# Changing a nanobody against ApaG

The target is the bacterial protein ApaG: MSNTLTRGVRIIAEPRFVPEQSDPDSGLFVFGYHIIIRNEGETPVQLRSRHWIITNGEGAVEEVRGPGVVGYQPIIAPGESFQYVSGCPLDTPVGTLHGSFQMVEAQGNAFDARIAPFRLMVPNILQ

The starting nanobody, numbered sequentially along its chain: QVQLVETGGGLVQPGGSLRLSCAASGFTFSLSDFGWARQVPGKGLEWVSYISLIGATHYQSSVKGRFTISRDNAKSTVYLQMNSLKPEDTAVYYCARTNENAGGSSDDKGKTYWGQGTQVTVSS

Backbone model:
């Protein structure tokens, strides 16, 4: 789990392992994550893009950048939230995910809302 | 060569239904996220619905409860079931492949690929 506040924008990330989409025998480990973006500030913000940094259990790093989240560039009013669920396939049973959302305030000022690192992990791994 | 081919558009009366299909090829379908967007005349491109690789869905508020996105990994196809259609749903509908997050050997790193679109017209 991850919970980070940046300039009034709170980002919560809640990961889970998705065994029904995984195939450990072929090295496929799928994780879901629930994202909550809450505007705790005083003015509207718009999410413009996302940046993810993925590190697998062997230290290999991959970056993803793209416009919006789930096809939206939501404008989030004070006191409101935007939520979604997506997935992250890994080739190892553990890894980490972190990044940022590129936000724009009502006055046009841009900033990155930070997503603190959170672990992706197959439960009960006995190494 | 990523390919997305939409079918199922057409002319329909208000209150009617259509089912759009998006046949996909050139990538690992089961590890991809998909969405539908529409180009309403004079209003630009807007996202309509999204489905993740784990089957989680999201809908624009104006279509929630009327539209249902789904996927069939065995057929490499994404669907949009559109019910209770209104004249304001008139648009060109595009299927899109996007990776919200990609691990492993993907060479597409968050890039969005679009189909050619299918026209939906809701008119008396």
């Amino acid at each position: 789990m991850s919970n980070t506040l940046t300039r009034g924008v709170r980002i919560i990330a809640e990961p889970r392992f998705v065994p029904e989409q995984s195939d450990p025998d072929s090295g496929l480990f799928v994780f879901g994550y629930h994202i909550i973006i809450r505007n705790e500030g005083e003015t509207p913000v718009q999410l413009r893009s996302r940046h993810w940094i993925i590190t697998n259990g062997e230290g290999a790093v991959e970056e993803v950048r793209g416009p919006g989240v789930v096809g939206y560039q939501p404008i989030i009013a004070p006191g409101e939230s935007f939520q979604y669920v997506s997935g992250c396939p890994l080739d190892t049973p553990v890894g980490t995910l972190h990044g940022s959302f590129q936000m724009v305030e009502a006055q046009g000022n841009a900033f990155d809302a930070r997503i603190a690192p959170f672990r992706l992990m197959v439960p009960n791994i006995l190494q | 060569q990523v390919q997305l081919v939409e079918t199922g558009g057409g002319l329909v009366q208000p209150g009617g239904s259509l089912r759009l299909s998006c046949a996909a090829s050139g990538f690992t379908f089961s590890l991809s996220d998909f969405g539908w967007a529409r180009q309403v005349p004079g209003k630009g491109l807007e996202w309509v619905s999204y489905i993740s690789l784990i089957g989680a869905t999201h809908y624009q508020s104006s279509v929630k409860g009327r539209f249902t996105i789904s996927r069939d990994n065995a057929k490499s196809t994404v669907y949009l079931q559109m019910n209770s259609l209104k004249p304001e749903d008139t648009a060109v509908y595009y299927c899109a492949r996007t990776n919200e997050n990609a691990g492993g050997s993907s060479d597409d790193k968050g890039k969005t690929y679009w189909g050619q679109g299918t026209q939906v017209t809701v008119s008396s």

All structures and binding outcomes here are computed predictions, not laboratory observations.

## Trial 1: I54Y

Q: Would I54Y, in CDR2, strengthen the binder's grip?

A: No, the predicted grip is far weaker. Binder I54 rests against target V18 and S86, whereas the tyrosine variant cannot be placed reliably. The larger ring may not fit there. The starting design remains the incumbent.

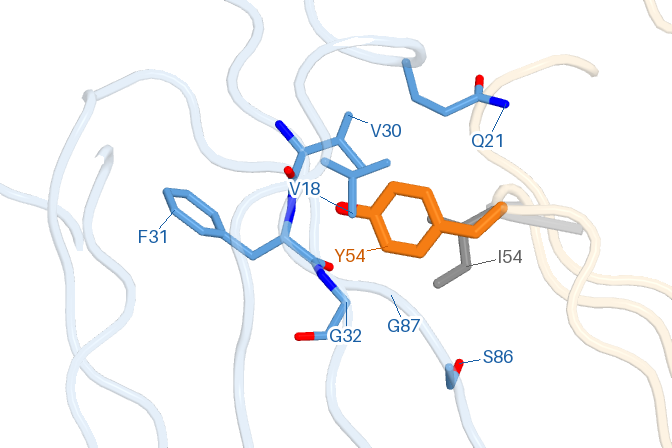
I54Y overlaid on the earlier pose, with the old side chain gray, the new one orange and target residues, including V18 and S86, blue. These views use one predicted model apiece and draw its polar contacts as dashes; the text goes by what most predictions agree on, which may be fewer bonds.

## Trial 2: G110S

Q: What verdict would you give G110S, in CDR3?

A: Neutral; predicted binding is flat. Glycine grazes target V64, R65 and G66, and serine grazes only R65. Binder L53 gains a backbone hydrogen bond to target Q21. This peripheral position seems to tolerate a small polar group, but the change is not kept.

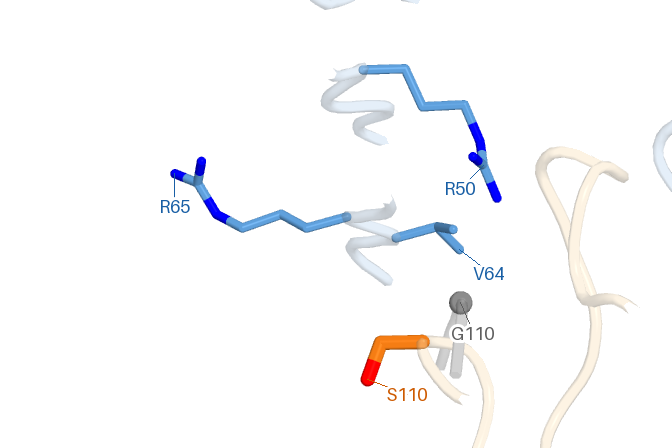
G110S near target R50, V64 and R65.

## Trial 3: L53A

Q: What does L53A, in CDR2, do to the strength of the complex?

A: It greatly weakens the modelled complex and is dropped. Leucine lies against target G87 and P89, while the alanine variant has no dependable pose. A methyl group is probably too short to cover that surface.

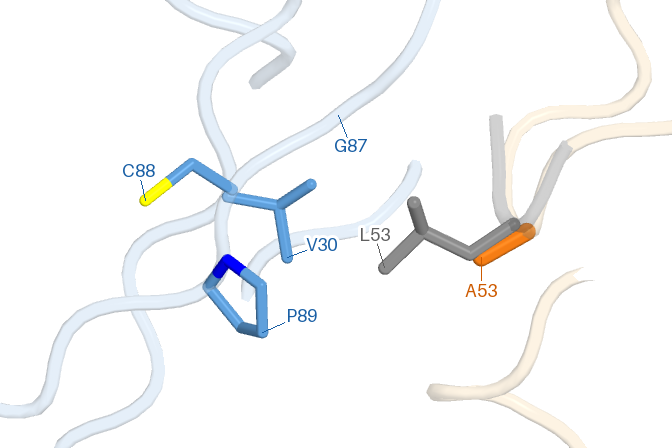
L53A overlaid on the earlier pose, near target G87, C88 and P89.

## Trial 4: E100D

Q: Does the E100D variant, altered in CDR3, bind more tightly or more loosely than the incumbent?

A: Neither; it is predicted to bind about as well. Aspartate preserves glutamate's salt bridge to target R50, contact with V69 and hydrogen bond to the V70 backbone. It adds a backbone hydrogen bond to target Y33. Either acid seems able to serve the arginine, and E100 stays.

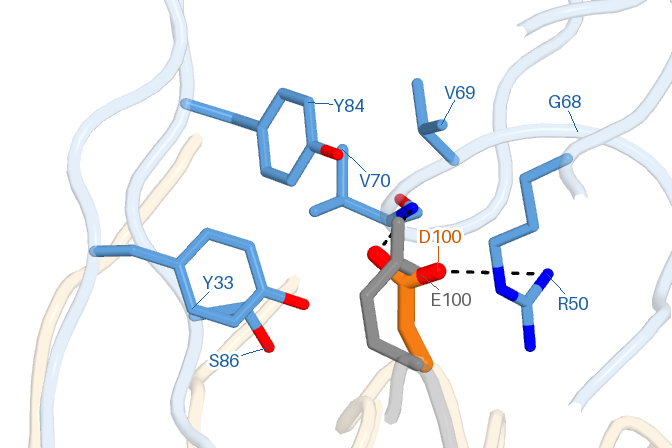
E100D with target Y33, R50, V69 and V70.

## Trial 5: A102G

Q: Claim: A102G, in CDR3, makes a better binder than the incumbent. Agree or disagree?

A: Agree, it is predicted to bind better. Alanine skims target I54 and V64; glycine skims these plus E62 and P89. Neighbouring binder N101 gains a hydrogen bond to target Y33. Glycine's backbone freedom may let the loop settle more comfortably. A102G is carried forward.

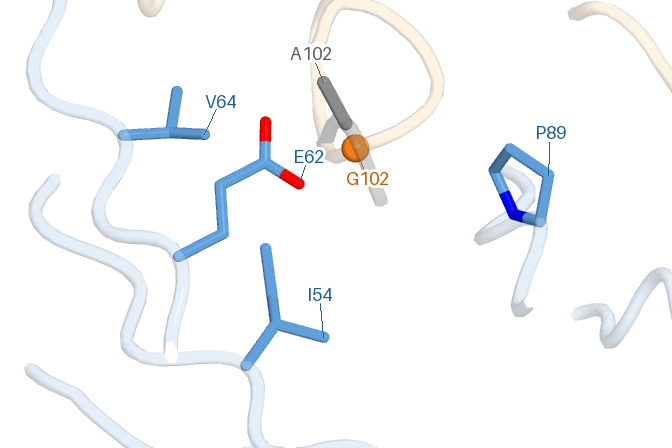
A102G near target I54, E62, V64 and P89.

## Trial 6: L31W

Q: A colleague thinks L31W, in CDR1, makes a poorer binder than the incumbent. Is that true?

A: Yes, predicted binding is far poorer, so L31 stays. Both side chains lean on target L28, and binder L53 gains contact with target V30. These contacts do not explain the loss, though tryptophan's bulk may be awkward here.

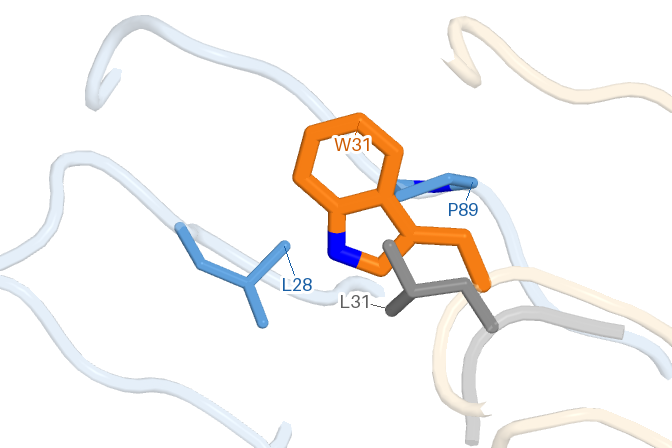
L31W beside target L28 and P89.

## Trial 7: D33L

Q: Would D33L, in CDR1, tighten the hold on ApaG?

A: No, the modelled hold loosens sharply. Aspartate only brushes target S86, while leucine presses against V70. Despite some new contacts elsewhere, binder Y50 loses its hydrogen bond to target S86, and binder Q60 its backbone bond to target Y72. Aspartate may support a polar arrangement that leucine disturbs, and it is retained.

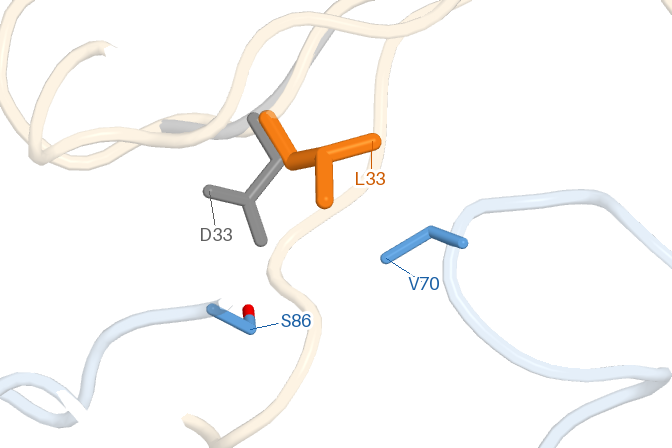
D33L beside target V70 and S86.

## Trial 8: G104L

Q: How would you judge G104L, in CDR3?

A: Favourable; predicted binding goes up. Glycine has no lasting contact, but leucine nestles against target N56, A60, E62 and L90, and its backbone hydrogen-bonds to that of P89. Covering this extra surface plausibly outweighs losses elsewhere, including the bond from binder N101 to target Y33. The incumbent becomes A102G+G104L.

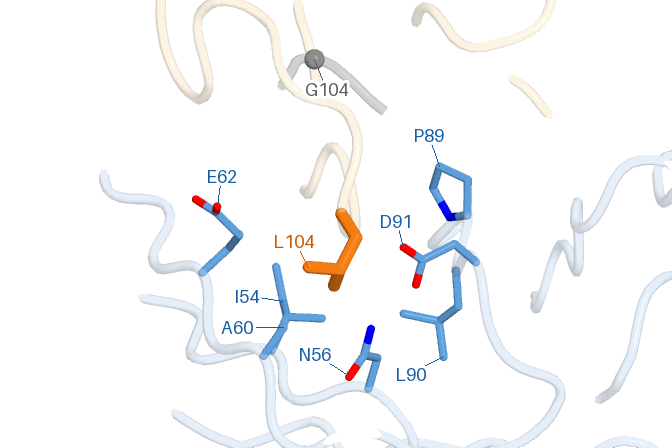
G104L near target N56, A60, E62, P89 and L90, with the old binder overlaid on the new pose.

## Trial 9: E100W

Q: How does E100W, in CDR3, affect the strength of the complex?

A: It weakens the computed complex severely and is discarded. Tryptophan meets a different, largely nonpolar patch including target Y33, W52, I54 and L97. It gives up glutamate's salt bridge to target R50 and hydrogen bond to the V70 backbone. Broad hydrophobic contact apparently cannot replace these polar anchors.

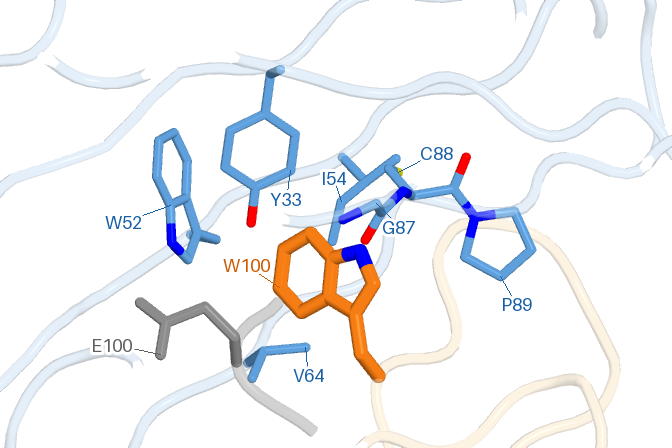
E100W near target Y33, W52 and I54, with the old binder overlaid on the new pose.

## Trial 10: G103K

Q: With G103K in CDR3, is binding tighter or looser than the incumbent's?

A: Much looser, the prediction says. Glycine lightly touches target I54, E62, C88 and P89. Lysine makes a backbone hydrogen bond to E62 but no salt bridge, while binder L104 trades target N56 and E62 for D91. The long side chain may displace its neighbour, and G103 stays.

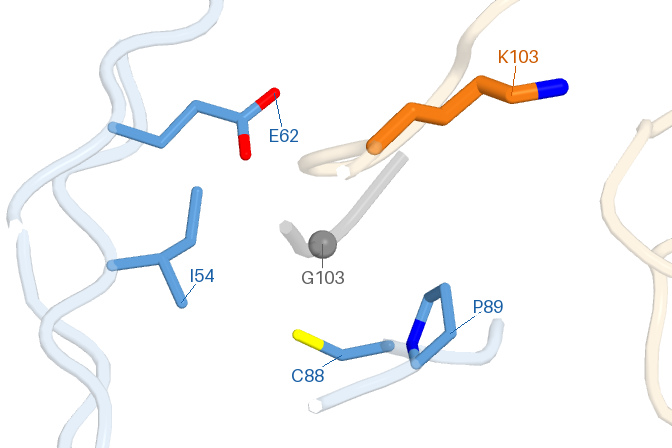
G103K near target I54, E62, C88 and P89.

## Trial 11: E100A

Q: Claim: E100A, in CDR3, improves on the incumbent. Agree or disagree?

A: Disagree; it is expected to bind far worse and is not kept. Alanine merely grazes target R50 and V64, with no carboxylate for the salt bridge. Binder L104 also loses its backbone bond to target P89, suggesting that the acid helps position the rest of the loop.

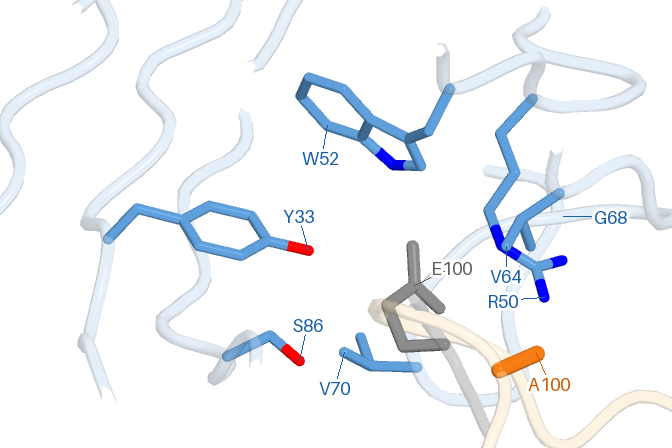
E100A near target R50, V64 and V70.

## Trial 12: E100M

Q: Your colleague expects E100M, in CDR3, to bind more poorly than the incumbent. Do you?

A: Yes, modelled binding is much poorer. Methionine only skims target Y33, W52 and V64, and the links to R50 and V70 disappear. Since methionine roughly matches glutamate's length, while the shorter aspartate is tolerated, charge probably matters more than reach. E100 remains.

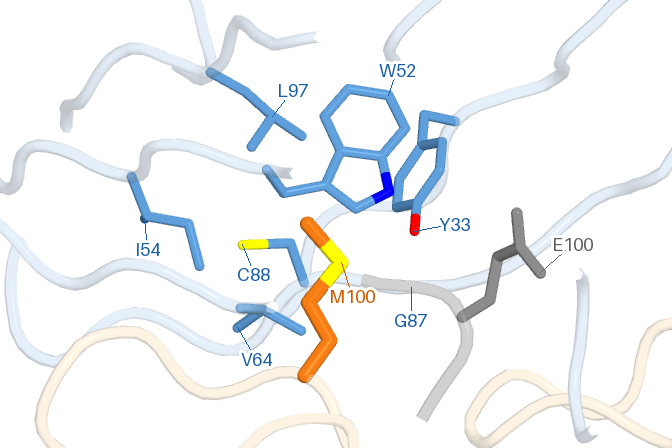
E100M near target Y33, W52 and V64, with the old binder overlaid on the new pose.

## Trial 13: H58F

Q: Would H58F, in CDR2, give a firmer grip?

A: No, predicted binding stays roughly where it is. Histidine touches target V70 and Y84 and hydrogen-bonds to the V85 backbone. Phenylalanine cannot make that bond but lies against target V70, Y72 and F82. The exchange appears even, so the incumbent stands.

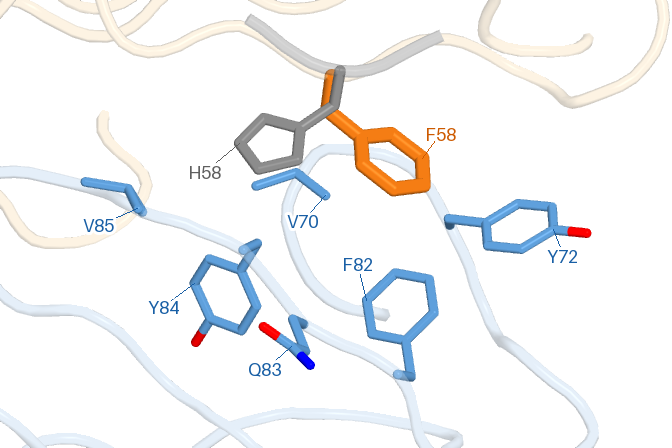
H58F among target V70, Y72, F82, Y84 and V85.

## Trial 14: T98G

Q: What is your verdict on T98G, in CDR3?

A: Unfavourable; computed binding falls steeply, and T98 stays. Neither residue keeps in touch with the target, so direct contacts offer no explanation. Elsewhere, binder N101 loses target I54 and binder L104 loses target N56. Threonine's branched side chain may brace the base of the loop.

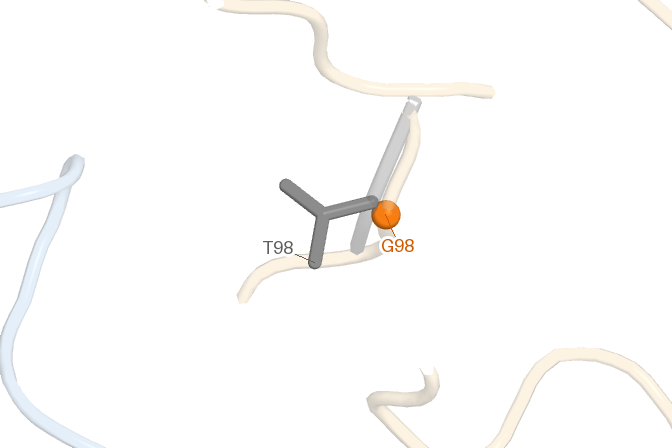
T98G, with no target residue close enough to be drawn.

## Trial 15: N101A

Q: What does N101A, in CDR3, do to the complex?

A: Nothing notable to its predicted strength. Asparagine sits against target Y33, I54 and C88, and alanine against Y33, W52 and L97, while binder L104 shifts partners. The amide seems dispensable on this largely nonpolar surface, but the change is not adopted.

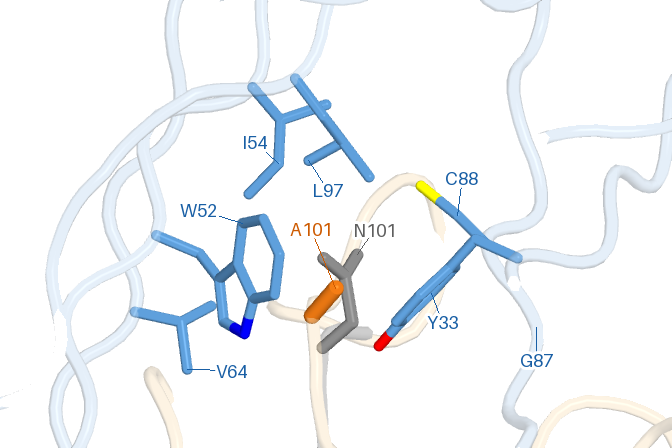
N101A near target Y33, W52, I54, C88 and L97.

## Trial 16: A56D

Q: Would you expect A56D, in CDR2, to bind more tightly or more loosely than the incumbent?

A: More loosely, by prediction. Both residues contact target V85. Binder Y59 gains a backbone hydrogen bond to target Y72, while binder I54 loses target Q21. A charge beside valine probably sheds water without finding a partner. A56 is retained.

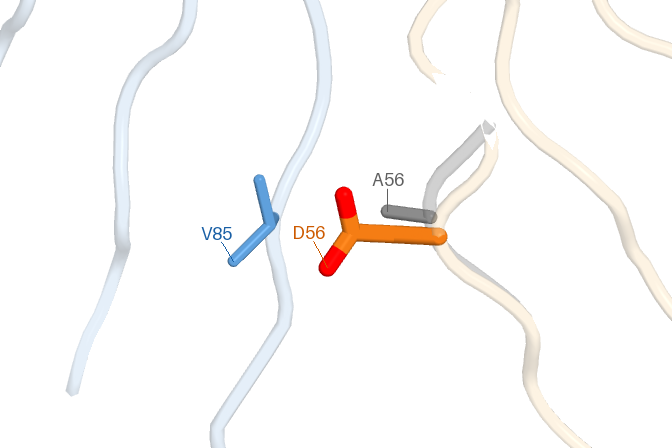
A56D beside target V85.

## Trial 17: L53Y

Q: Claim: L53Y, in CDR2, outperforms the incumbent. Agree or disagree?

A: Disagree; predicted binding is far worse, and L53 stays. Leucine covers target G87 and P89, but no trustworthy pose emerges with tyrosine, so its contacts are unknown. Together with L53A, this suggests a site suited to a medium-sized nonpolar side chain.

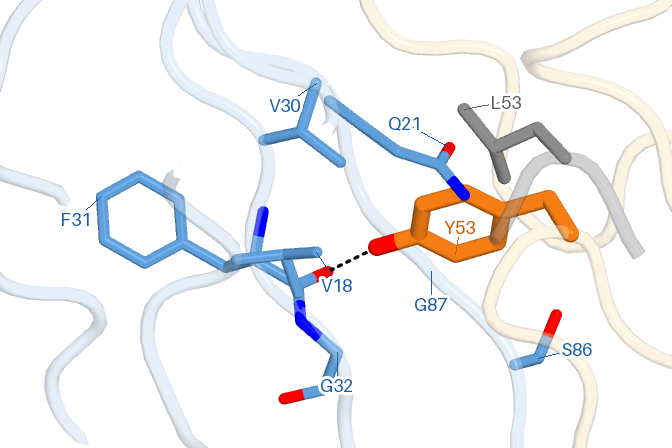
L53Y overlaid on the earlier pose, near target V18, V30, S86 and G87.

## Trial 18: H58Q

Q: Is it true, as a colleague suspects, that H58Q, in CDR2, binds more poorly than the incumbent?

A: No, computed binding is comparable. Glutamine keeps contact with target V70, exchanges Y84 for Y72, and hydrogen-bonds to the backbone of Q83 instead of V85. Histidine, phenylalanine and glutamine all reach V70, which may explain the tolerance. The incumbent is unchanged.

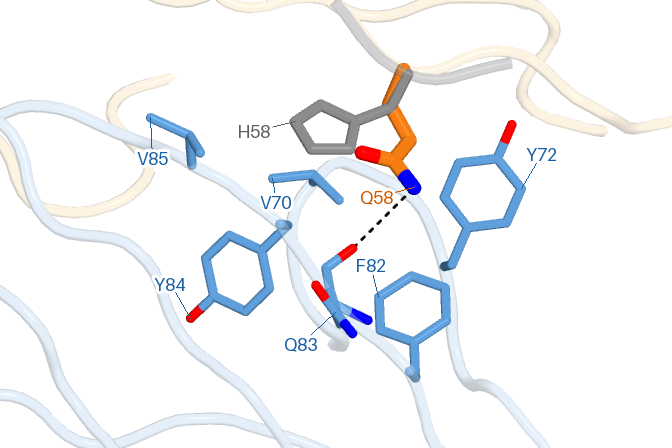
H58Q among target V70, Y72, Q83, Y84 and V85.

## The resulting design

The best design is A102G+G104L, predicted to bind far better than the start, with a confidently modelled interface.

Its sequence: QVQLVETGGGLVQPGGSLRLSCAASGFTFSLSDFGWARQVPGKGLEWVSYISLIGATHYQSSVKGRFTISRDNAKSTVYLQMNSLKPEDTAVYYCARTNENGGLSSDDKGKTYWGQGTQVTVSS

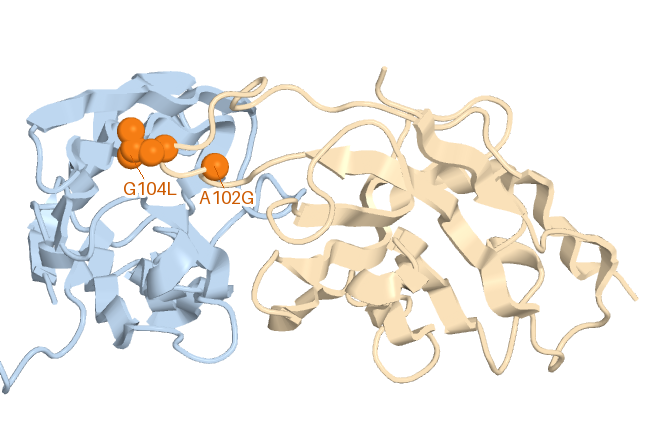
The whole final complex, with the target pale blue, the binder pale orange and the changes A102G+G104L as orange spheres.

## What ApaG wants from a binder

The predictions favour an acid at binder position 100, pairing with target R50 and bonding to the V70 backbone. Glutamate and aspartate both serve, whereas alanine, methionine and tryptophan do not. Further along CDR3, they favour glycine at 102 and 103, followed by a leucine at 104 that reaches the target patch around N56, A60, E62 and L90.

They also favour medium-sized aliphatic side chains in the other loops: binder L31 against target L28, binder L53 against target G87 and P89, and binder I54 against target V18 and S86. Binder positions 58, 101 and 110 accept the alternatives tried.

The modelled losses argue against large aromatics at binder positions 31, 53 and 54, alanine at 53, aspartate at 56 and lysine at 103. They also argue for keeping binder D33 and T98, which seem to support the interface despite little or no direct contact.